# Mutating a nanobody against a YxeA family protein

The nanobody covered a surface of the YxeA family protein built mostly from β-strands, with adjoining loops and a mix of aromatic, small polar and charged side chains.

Target sequence: MFKDQAYTQIKGEGKLDNQHKQYEYTLPAYNEKGEEIQLTFSKFGEDQFKQGAYLRLYMKDKDGKKVVTSYEEVKKEELPDKVKEKLQATP

Starting nanobody: EVQLVESGGGLVQPGRSLTLSCAASGSTDYFPVMGWYRQAPGKQRELVAAINNVKTVYADSVKGRFTISRDNAKNSIYLQMNSLRPEDTALYYCARRLNSPGVETYWGQGTQVTVSS

The two are predicted to dock like this:
């Protein structure tokens, strides 16, 4: 069970990594308490996330850094209240 | 802690088929992407095929000839290689990737595939 999670909203296009057939995103993400961390993660495949999509990002510590291990798309209603506040405050 | 063991390589004639297998051990509660890479002598390692829980991708050079599959119960992936050509000769590596581009890919030791008359 992952315990280290953060949430983000897709704003902007990912950068194509054709060598690995994925798109790379760097976005602010927020934990349940609303604390911000910039995360870089990749979407496997040859298509972008839809603009405005909400993601739950799962993370682990590696060499003193948070790294995204996996993600899942979530509905706005699944976001913690603090996260909703932070995402609405960032146009 | 994750170990990847490839098998199924060998010497085959052009036009024949091989199936590669990769068994993963260690923690696999939720791993995002596994795949096959290959490296021929004097060339850079290149992606052959990769798979997650939803979709597959292939290098253009193998589309229509190679098929990647995954068996979650056995924690394994497979590569069915049909219509093999001499250009497919390489050391084939099983790989596990995270959804974070700054993290190293986990590699197996590789299995040799040689396609020759």
């Amino acid at each position: 069970m992952f315990k280290d999670q953060a949430y983000t909203q897709i704003k902007g296009e990912g950068k194509l990594d054709n060598q690995h057939k994925q798109y790379e995103y760097t976005l602010p993400a927020y934990n349940e308490k609303g604390e911000e961390i910039q995360l870089t993660f990749s979407k496997f495949g040859e298509d972008q996330f839809k603009q405005g999509a909400y993601l739950r990002l799962y993370m682990k510590d590696k060499d003193g850094k948070k790294v995204v291990t996996s993600y899942e798309e979530v509905k706005k209603e699944e976001l913690p209240d603090k996260v909703k506040e932070k995402l609405q405050a960032t146009p | 802690e994750v170990q990847l063991v490839e098998s199924g390589g060998g010497l085959v004639q052009p036009g024949r088929s091989l199936t590669l297998s990769c068994a993963a051990s260690g923690s696999t509660d939720y791993f995002p992407v596994m795949g096959w890479y290959r490296q021929a002598p004097g060339k850079q390692r290149e992606l052959v095929a990769a798979i997650n829980n939803v979709k597959t991708v292939y290098a253009d050079s193998v589309k229509g000839r190679f098929t990647i599959s995954r068996d979650n119960a056995k924690n394994s992936i497979y590569l069915q290689m049909n219509s093999l050509r001499p250009e497919d000769t390489a050391l084939y590596y099983c790989a596990r990737r995270l959804n974070s581009p700054g993290v190293e890919t986990y590699w197996g030791q590789g299995t040799q595939v040689t396609v020759s008359s």

Every structure, gain, loss and tie described here was computed rather than measured. Residues are numbered sequentially along each chain, not by an antibody scheme.

## 1. Glycine in place of Asn99

Glycine in place of Asn99, in the binder's CDR3, was predicted to be tolerated. Packing against target Ser70 and Tyr71 disappeared, but the main-chain hydrogen bond with target Ser42 survived. Binder Ser100 gained another with target Val68, perhaps compensating. The starting design was kept.

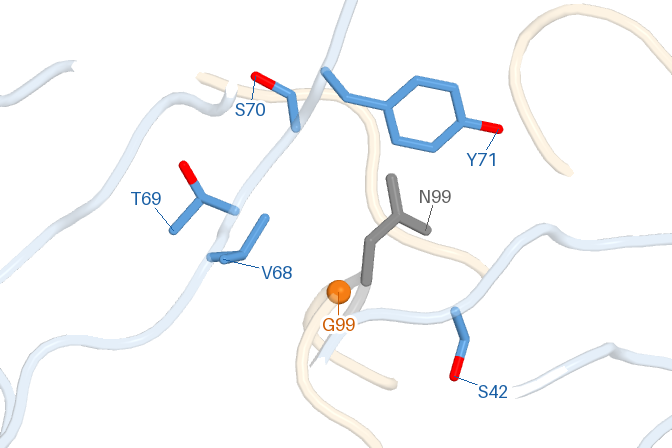
Glycine (new, orange) in place of Asn99 (old, gray), with target Ser42, Ser70 and Tyr71 (blue). The close-ups each come from a single predicted structure, whose polar contacts are dashed; a bond that most other predictions lack is treated as absent in the text.

## 2. Glutamine in place of Asn52

Predicted affinity was higher with glutamine in place of Asn52, and this mutant became the best design so far. Either amide in this CDR2 position lay against target Phe44, though the longer one may have fitted the ring better. Elsewhere, binder Asn99 gained a hydrogen bond to the target backbone at Ser42, while binder Arg97 lost one at His20.

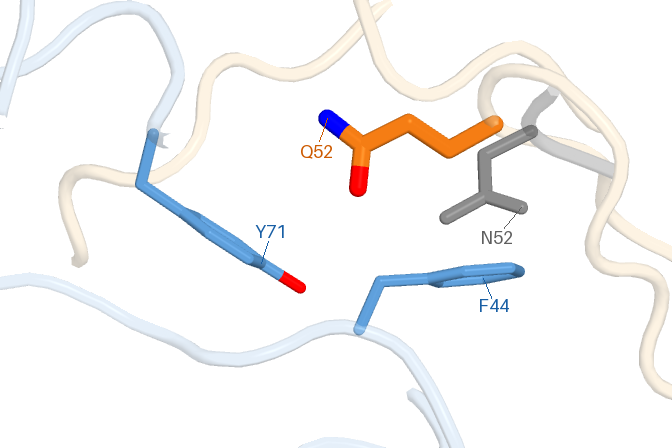
Glutamine in place of Asn52, with target Phe44 and Tyr71.

## 3. Asparagine in place of Leu98

Asparagine in place of Leu98, in CDR3, was inferior by the score. It still rested on target Thr69, but a polar amide probably suited that residue's methyl group less well. Binder Asp29 also lost a salt bridge with target Lys60.

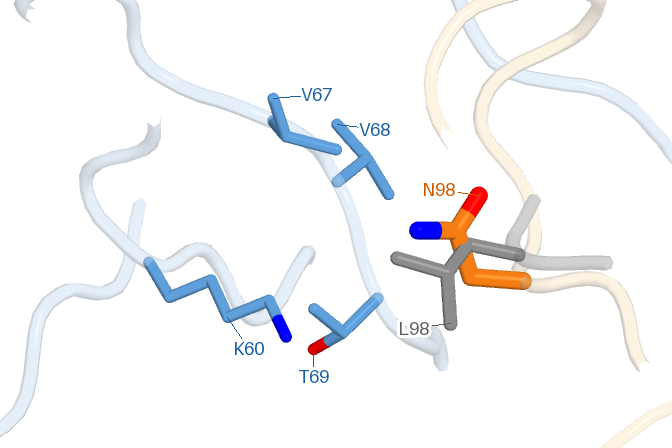
Asparagine in place of Leu98, with target Lys60 and Thr69.

## 4. Tryptophan in place of Arg97, proline in place of Ser100

Together, tryptophan in place of Arg97 and proline in place of Ser100 were predicted to be damaging. Tryptophan stayed against target His20 without arginine's hydrogen bond to target Gln22. Proline only grazed target Val68, where serine had packed, and binder Asn99 lost its main-chain bond with target Ser42. Either CDR3 mutation could have been responsible.

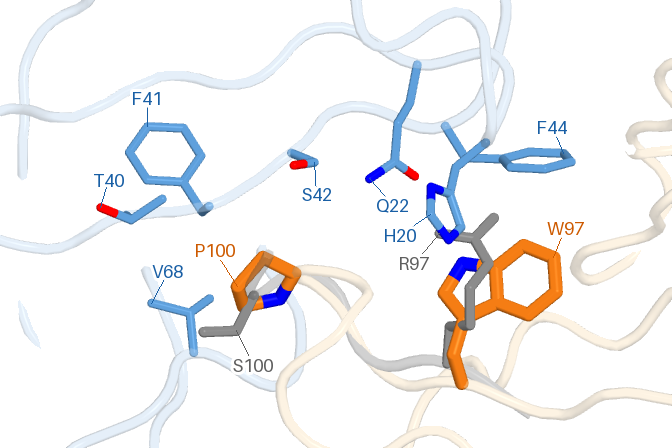
Tryptophan in place of Arg97 and proline in place of Ser100, with target His20, Gln22 and Val68.

## 5. Phenylalanine in place of Tyr30, isoleucine in place of Leu98

Phenylalanine in place of Tyr30, with isoleucine in place of Leu98, was predicted to be advantageous, and both were carried forward. The CDR1 ring remained marginal, near target Ser70, and isoleucine kept the contact with target Thr69. Binder Arg97 and Ser100 gained hydrogen bonds to the target backbone at His20 and Val68, and binder Glu104 formed a salt bridge with target Lys60. A β-branched residue may have steadied an extended CDR3, but neither mutation was tested alone.

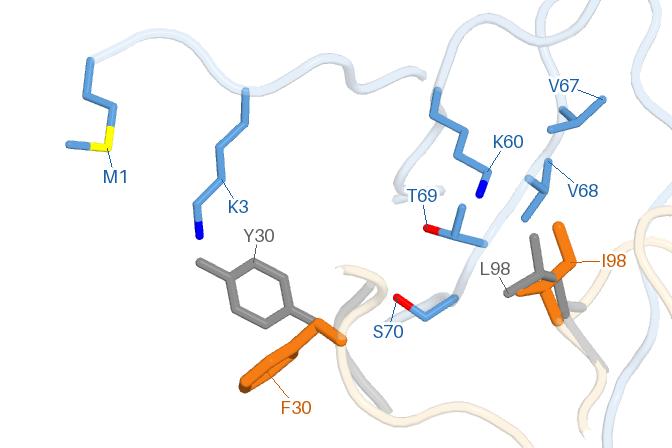
Phenylalanine in place of Tyr30 and isoleucine in place of Leu98, with target Thr69 and Ser70.

## 6. Glycine in place of Asn99

On this new background, glycine in place of Asn99 gave much lower predicted affinity. Asparagine had paired its main chain with target Ser42 and Thr69 and leaned on Ser70 and Tyr71, whereas glycine kept none of this. The Ser42 bond had survived in the first mutant, so the cost of glycine's flexibility apparently depended on its surroundings.

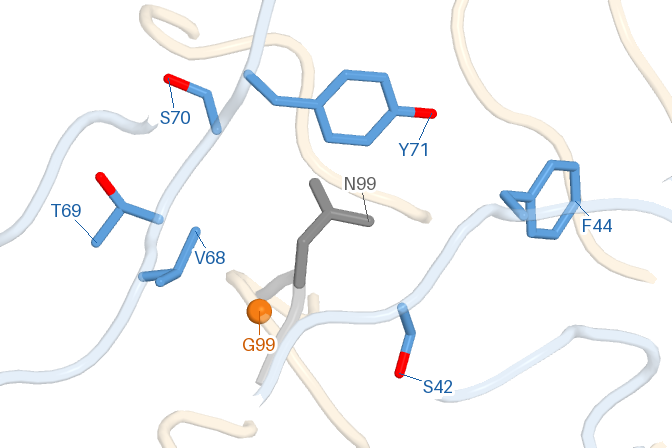
Glycine in place of Asn99, with target Ser42, Thr69 and Tyr71.

## 7. Tryptophan in place of Arg97

By the score, tryptophan in place of Arg97 was inferior to the best design so far. The indole lay against target His20 and Phe44 and bonded to Gln22, but the hydrogen bond to the His20 backbone was gone. The binder's framework residues Tyr37 and Leu47 also lost hold of that histidine, suggesting that the bulky ring disturbed their fit.

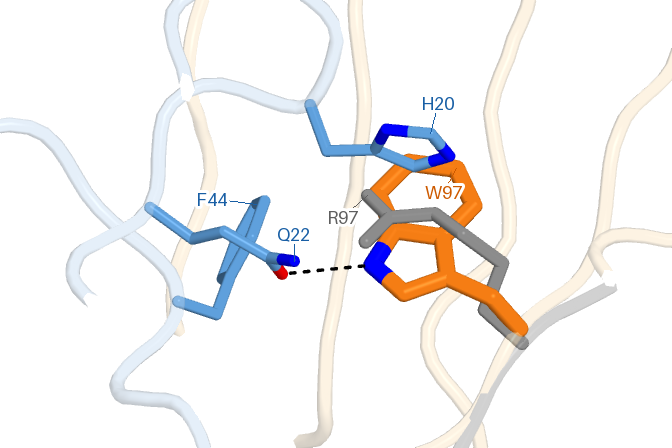
Tryptophan in place of Arg97, with target His20, Gln22 and Phe44.

## 8. Threonine in place of Pro101

Threonine in place of Pro101, in CDR3, lowered predicted affinity. Proline had nestled against target Glu24, Thr40, Phe41 and Ser42. The binder shifted, with threonine bonding to the Ser42 backbone and meeting target Val68, Thr69 and Tyr71. These contacts apparently did not make up for those lost, including binder Asn99's pairing with target Ser42.

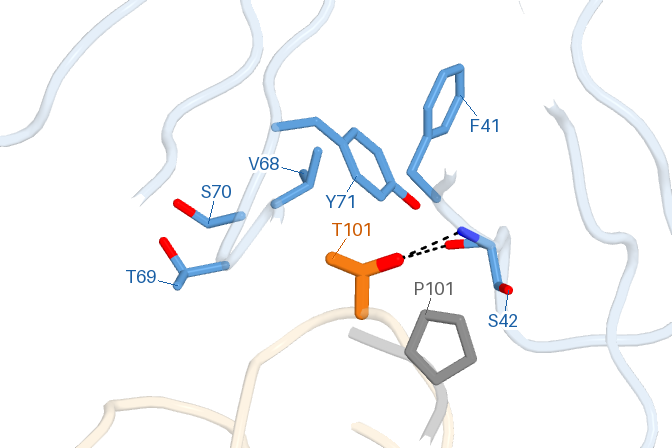
Threonine in place of Pro101, with target Ser42, Val68 and Tyr71, and the old binder laid onto the new pose.

## 9. Asparagine in place of Ile98

Asparagine in place of Ile98 was predicted to be severely damaging. It scarcely reached target Thr69, and binder Asn99 and Ser100 lost their main-chain bonds with target Thr69 and Val68. As in the third mutant, a hydrophobic side chain seemed to suit this position better.

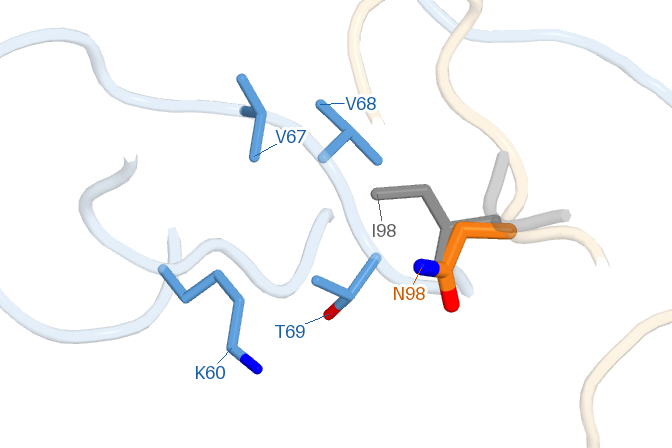
Asparagine in place of Ile98, with target Val68 and Thr69.

## 10. Tryptophan in place of Arg97, proline in place of Ser100

Predicted affinity was far lower when tryptophan in place of Arg97 and proline in place of Ser100 were combined on the Phe30 and Ile98 background. Tryptophan touched target His20 but replaced neither of arginine's hydrogen bonds, to His20 and Gln22. Proline gave up serine's bonds to the backbone of target Val68.

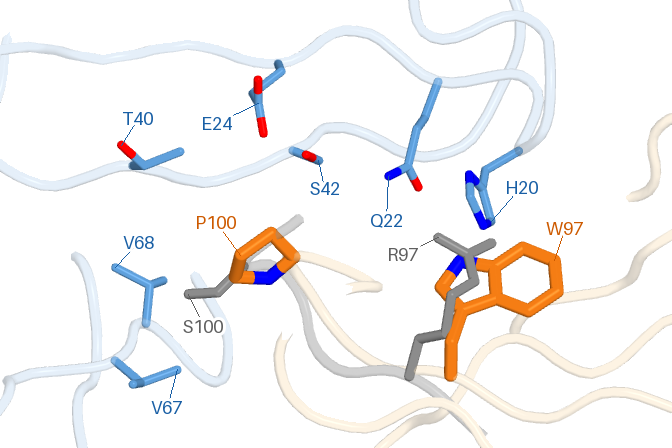
Tryptophan in place of Arg97 and proline in place of Ser100, with target His20, Gln22 and Val68.

## 11. Proline in place of Ser100

Alone, proline in place of Ser100 was far inferior by the score. The bonds to target Val68 vanished, as did binder Asn99's pairing with target Ser42 and Thr69. Proline has no backbone NH or hydroxyl to donate a hydrogen bond, and it restricts the main chain, which probably explains the disruption.

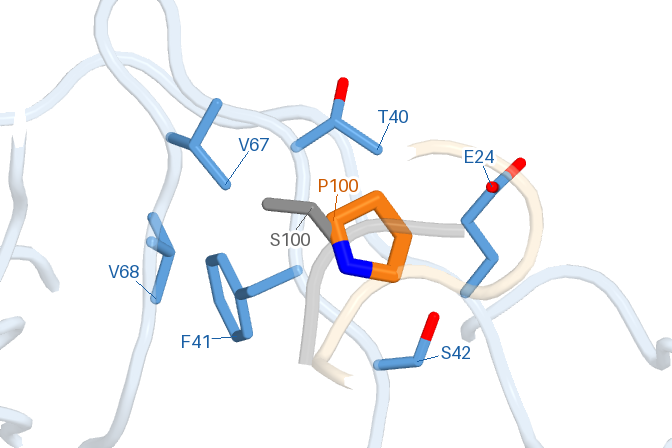
Proline in place of Ser100, with target Ser42 and Val68.

## 12. Glycine in place of Asn99, threonine in place of Pro101

Combining glycine in place of Asn99 with threonine in place of Pro101 was predicted to be very damaging. Glycine merely brushed target Thr69. Threonine met target Phe41 and bonded to the backbone of Val68, but binder Ser100 lost its own pairing there. Both mutations probably loosened the loop.

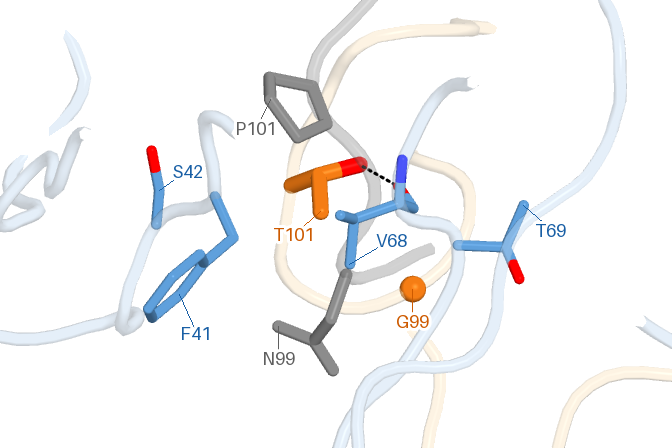
Glycine in place of Asn99 and threonine in place of Pro101, with target Phe41, Val68 and Thr69, and the old binder laid onto the new pose.

## 13. Serine in place of Asp29

With serine in place of Asp29, in CDR1, predicted affinity was much lower. Aspartate had only skimmed target Thr69, and serine made no lasting contact. CDR3 lost main-chain bonds with target Val68 and Thr69, but the local contacts did not explain why.

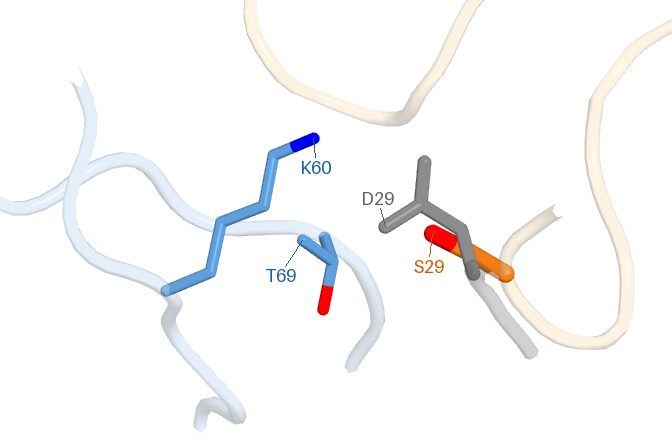
Serine in place of Asp29, with target Lys60 and Thr69.

## 14. Serine in place of Pro101

The mutant with serine in place of Pro101 was far inferior by the score. Proline's packing across target Glu24, Thr40, Phe41 and Ser42 dwindled to glancing contact with Glu24 and Ser42. Together with the threonine result, this suggested that the patch preferred a rigid, nonpolar ring to a small hydroxyl side chain.

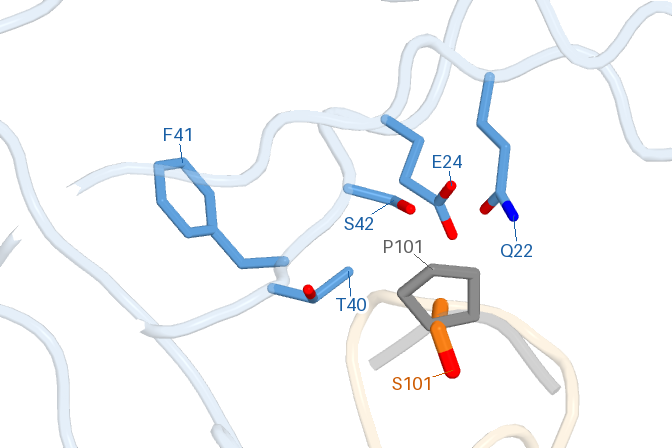
Serine in place of Pro101, with target Glu24, Thr40, Phe41 and Ser42.

## 15. Methionine in place of Val57

Methionine in place of Val57, in CDR2, left predicted affinity about the same and was not kept. The longer chain stayed on target Phe44 and exchanged target Lys21 for Gly45 and Glu46. Binder Tyr37 and Leu47 lost contact with target His20, so gains and losses may have cancelled.

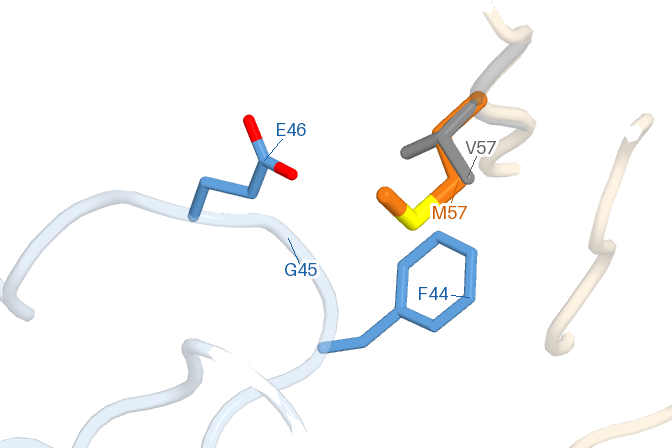
Methionine in place of Val57, with target Phe44, Gly45 and Glu46, and the old binder laid onto the new pose.

## 16. Methionine in place of Lys55, valine in place of Ser100

Methionine in place of Lys55, with valine in place of Ser100, was predicted to be highly damaging. The CDR2 lysine had formed a salt bridge with target Asp47, and serine had bonded to target Val68. The mutant could not be placed reliably on the target, so its contacts and each mutation's share remained unknown.

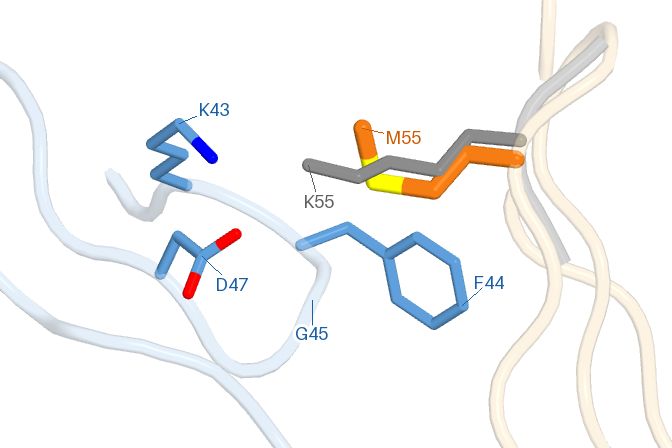
Methionine in place of Lys55, with target Lys43, Phe44 and Asp47.

## 17. Asparagine in place of Ile98, glycine in place of Asn99

Pairing asparagine in place of Ile98 with glycine in place of Asn99 sharply lowered predicted affinity, as each had done alone on this background. Both made only faint contact with target Thr69, and binder Ser100 lost its bonds to target Val68.

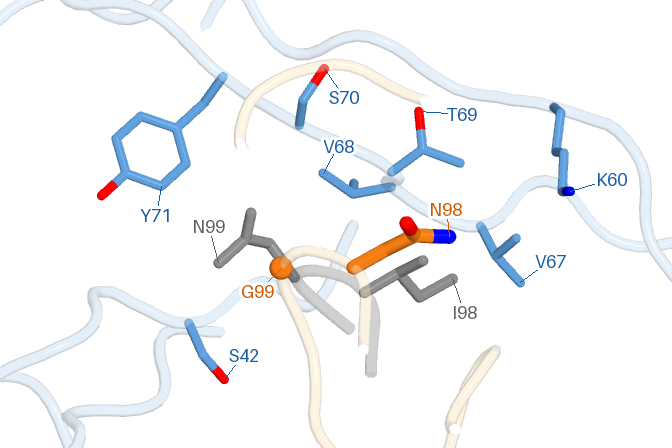
Asparagine in place of Ile98 and glycine in place of Asn99, with target Ser42, Val68 and Thr69.

## 18. Isoleucine in place of Thr56, asparagine in place of Ile98

Isoleucine in place of Thr56, with asparagine in place of Ile98, was far inferior by the score. Binder position 56, in CDR2, hardly met target Phe44 before or after. Asparagine stayed on target Thr69, but binder Ser100 lost a hydrogen bond to target Val68. Since asparagine alone had been very costly, it was the likelier cause.

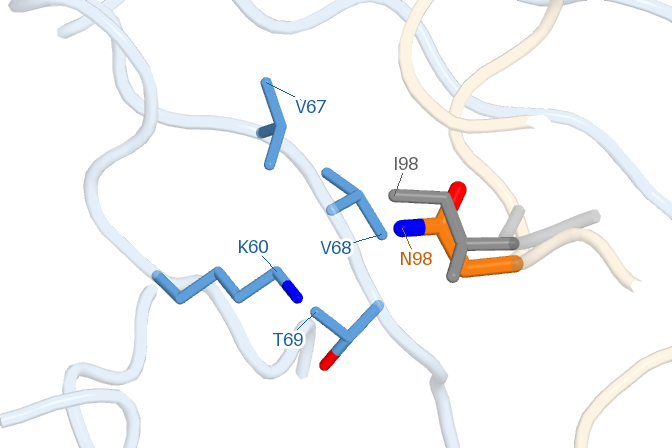
Asparagine in place of Ile98, with target Val68 and Thr69.

## 19. Tyrosine in place of Lys55

Tyrosine in place of Lys55 was predicted to be tolerated, without a gain, and was not adopted. It preserved the packing against target Phe44. Removing the charge cost the salt bridge with target Asp47 but may have relieved repulsion from target Lys43.

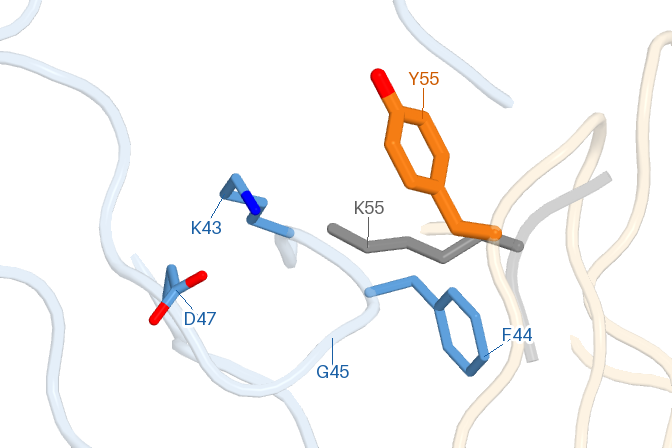
Tyrosine in place of Lys55, with target Lys43, Phe44 and Asp47.

## What this target wants from a binder

The best design overall was the fifth mutant, carrying Phe30, Gln52 and Ile98. It was far superior to the start by the score, and its interface was predicted with moderate confidence.

Final sequence: EVQLVESGGGLVQPGRSLTLSCAASGSTDFFPVMGWYRQAPGKQRELVAAIQNVKTVYADSVKGRFTISRDNAKNSIYLQMNSLRPEDTALYYCARRINSPGVETYWGQGTQVTVSS

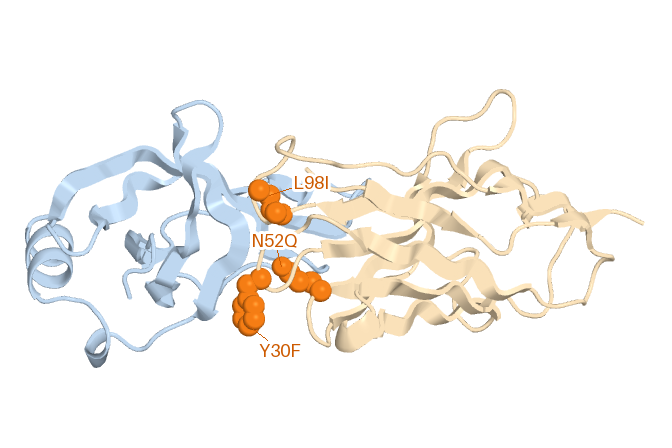
The final complex, with the target pale blue, the binder pale orange and the side chains that differ from the start as orange spheres.

The predictions favored a CDR3 whose main chain bonded with target Ser42, Val68 and Thr69. In the binder, that went with an aliphatic residue at 98 against target Thr69, asparagine at 99 against target Ser70 and Tyr71, serine at 100, and proline at 101 over target Thr40 and Phe41. On either side, binder Arg97 hydrogen-bonded to target His20 and Gln22, and binder Glu104 paired with target Lys60 and Lys62.

Framework Tyr37 and Leu47 held target His20, while CDR2 gathered around target Phe44. There the predictions preferred glutamine to asparagine at binder position 52, and accepted tyrosine at 55 or methionine at 57.

They disfavored tryptophan at binder position 97, asparagine at 98, proline at 100, small hydroxyl residues at 101 and, in the improved design, glycine at 99. They also favored keeping binder Asp29 over serine, despite its slight contact with the target.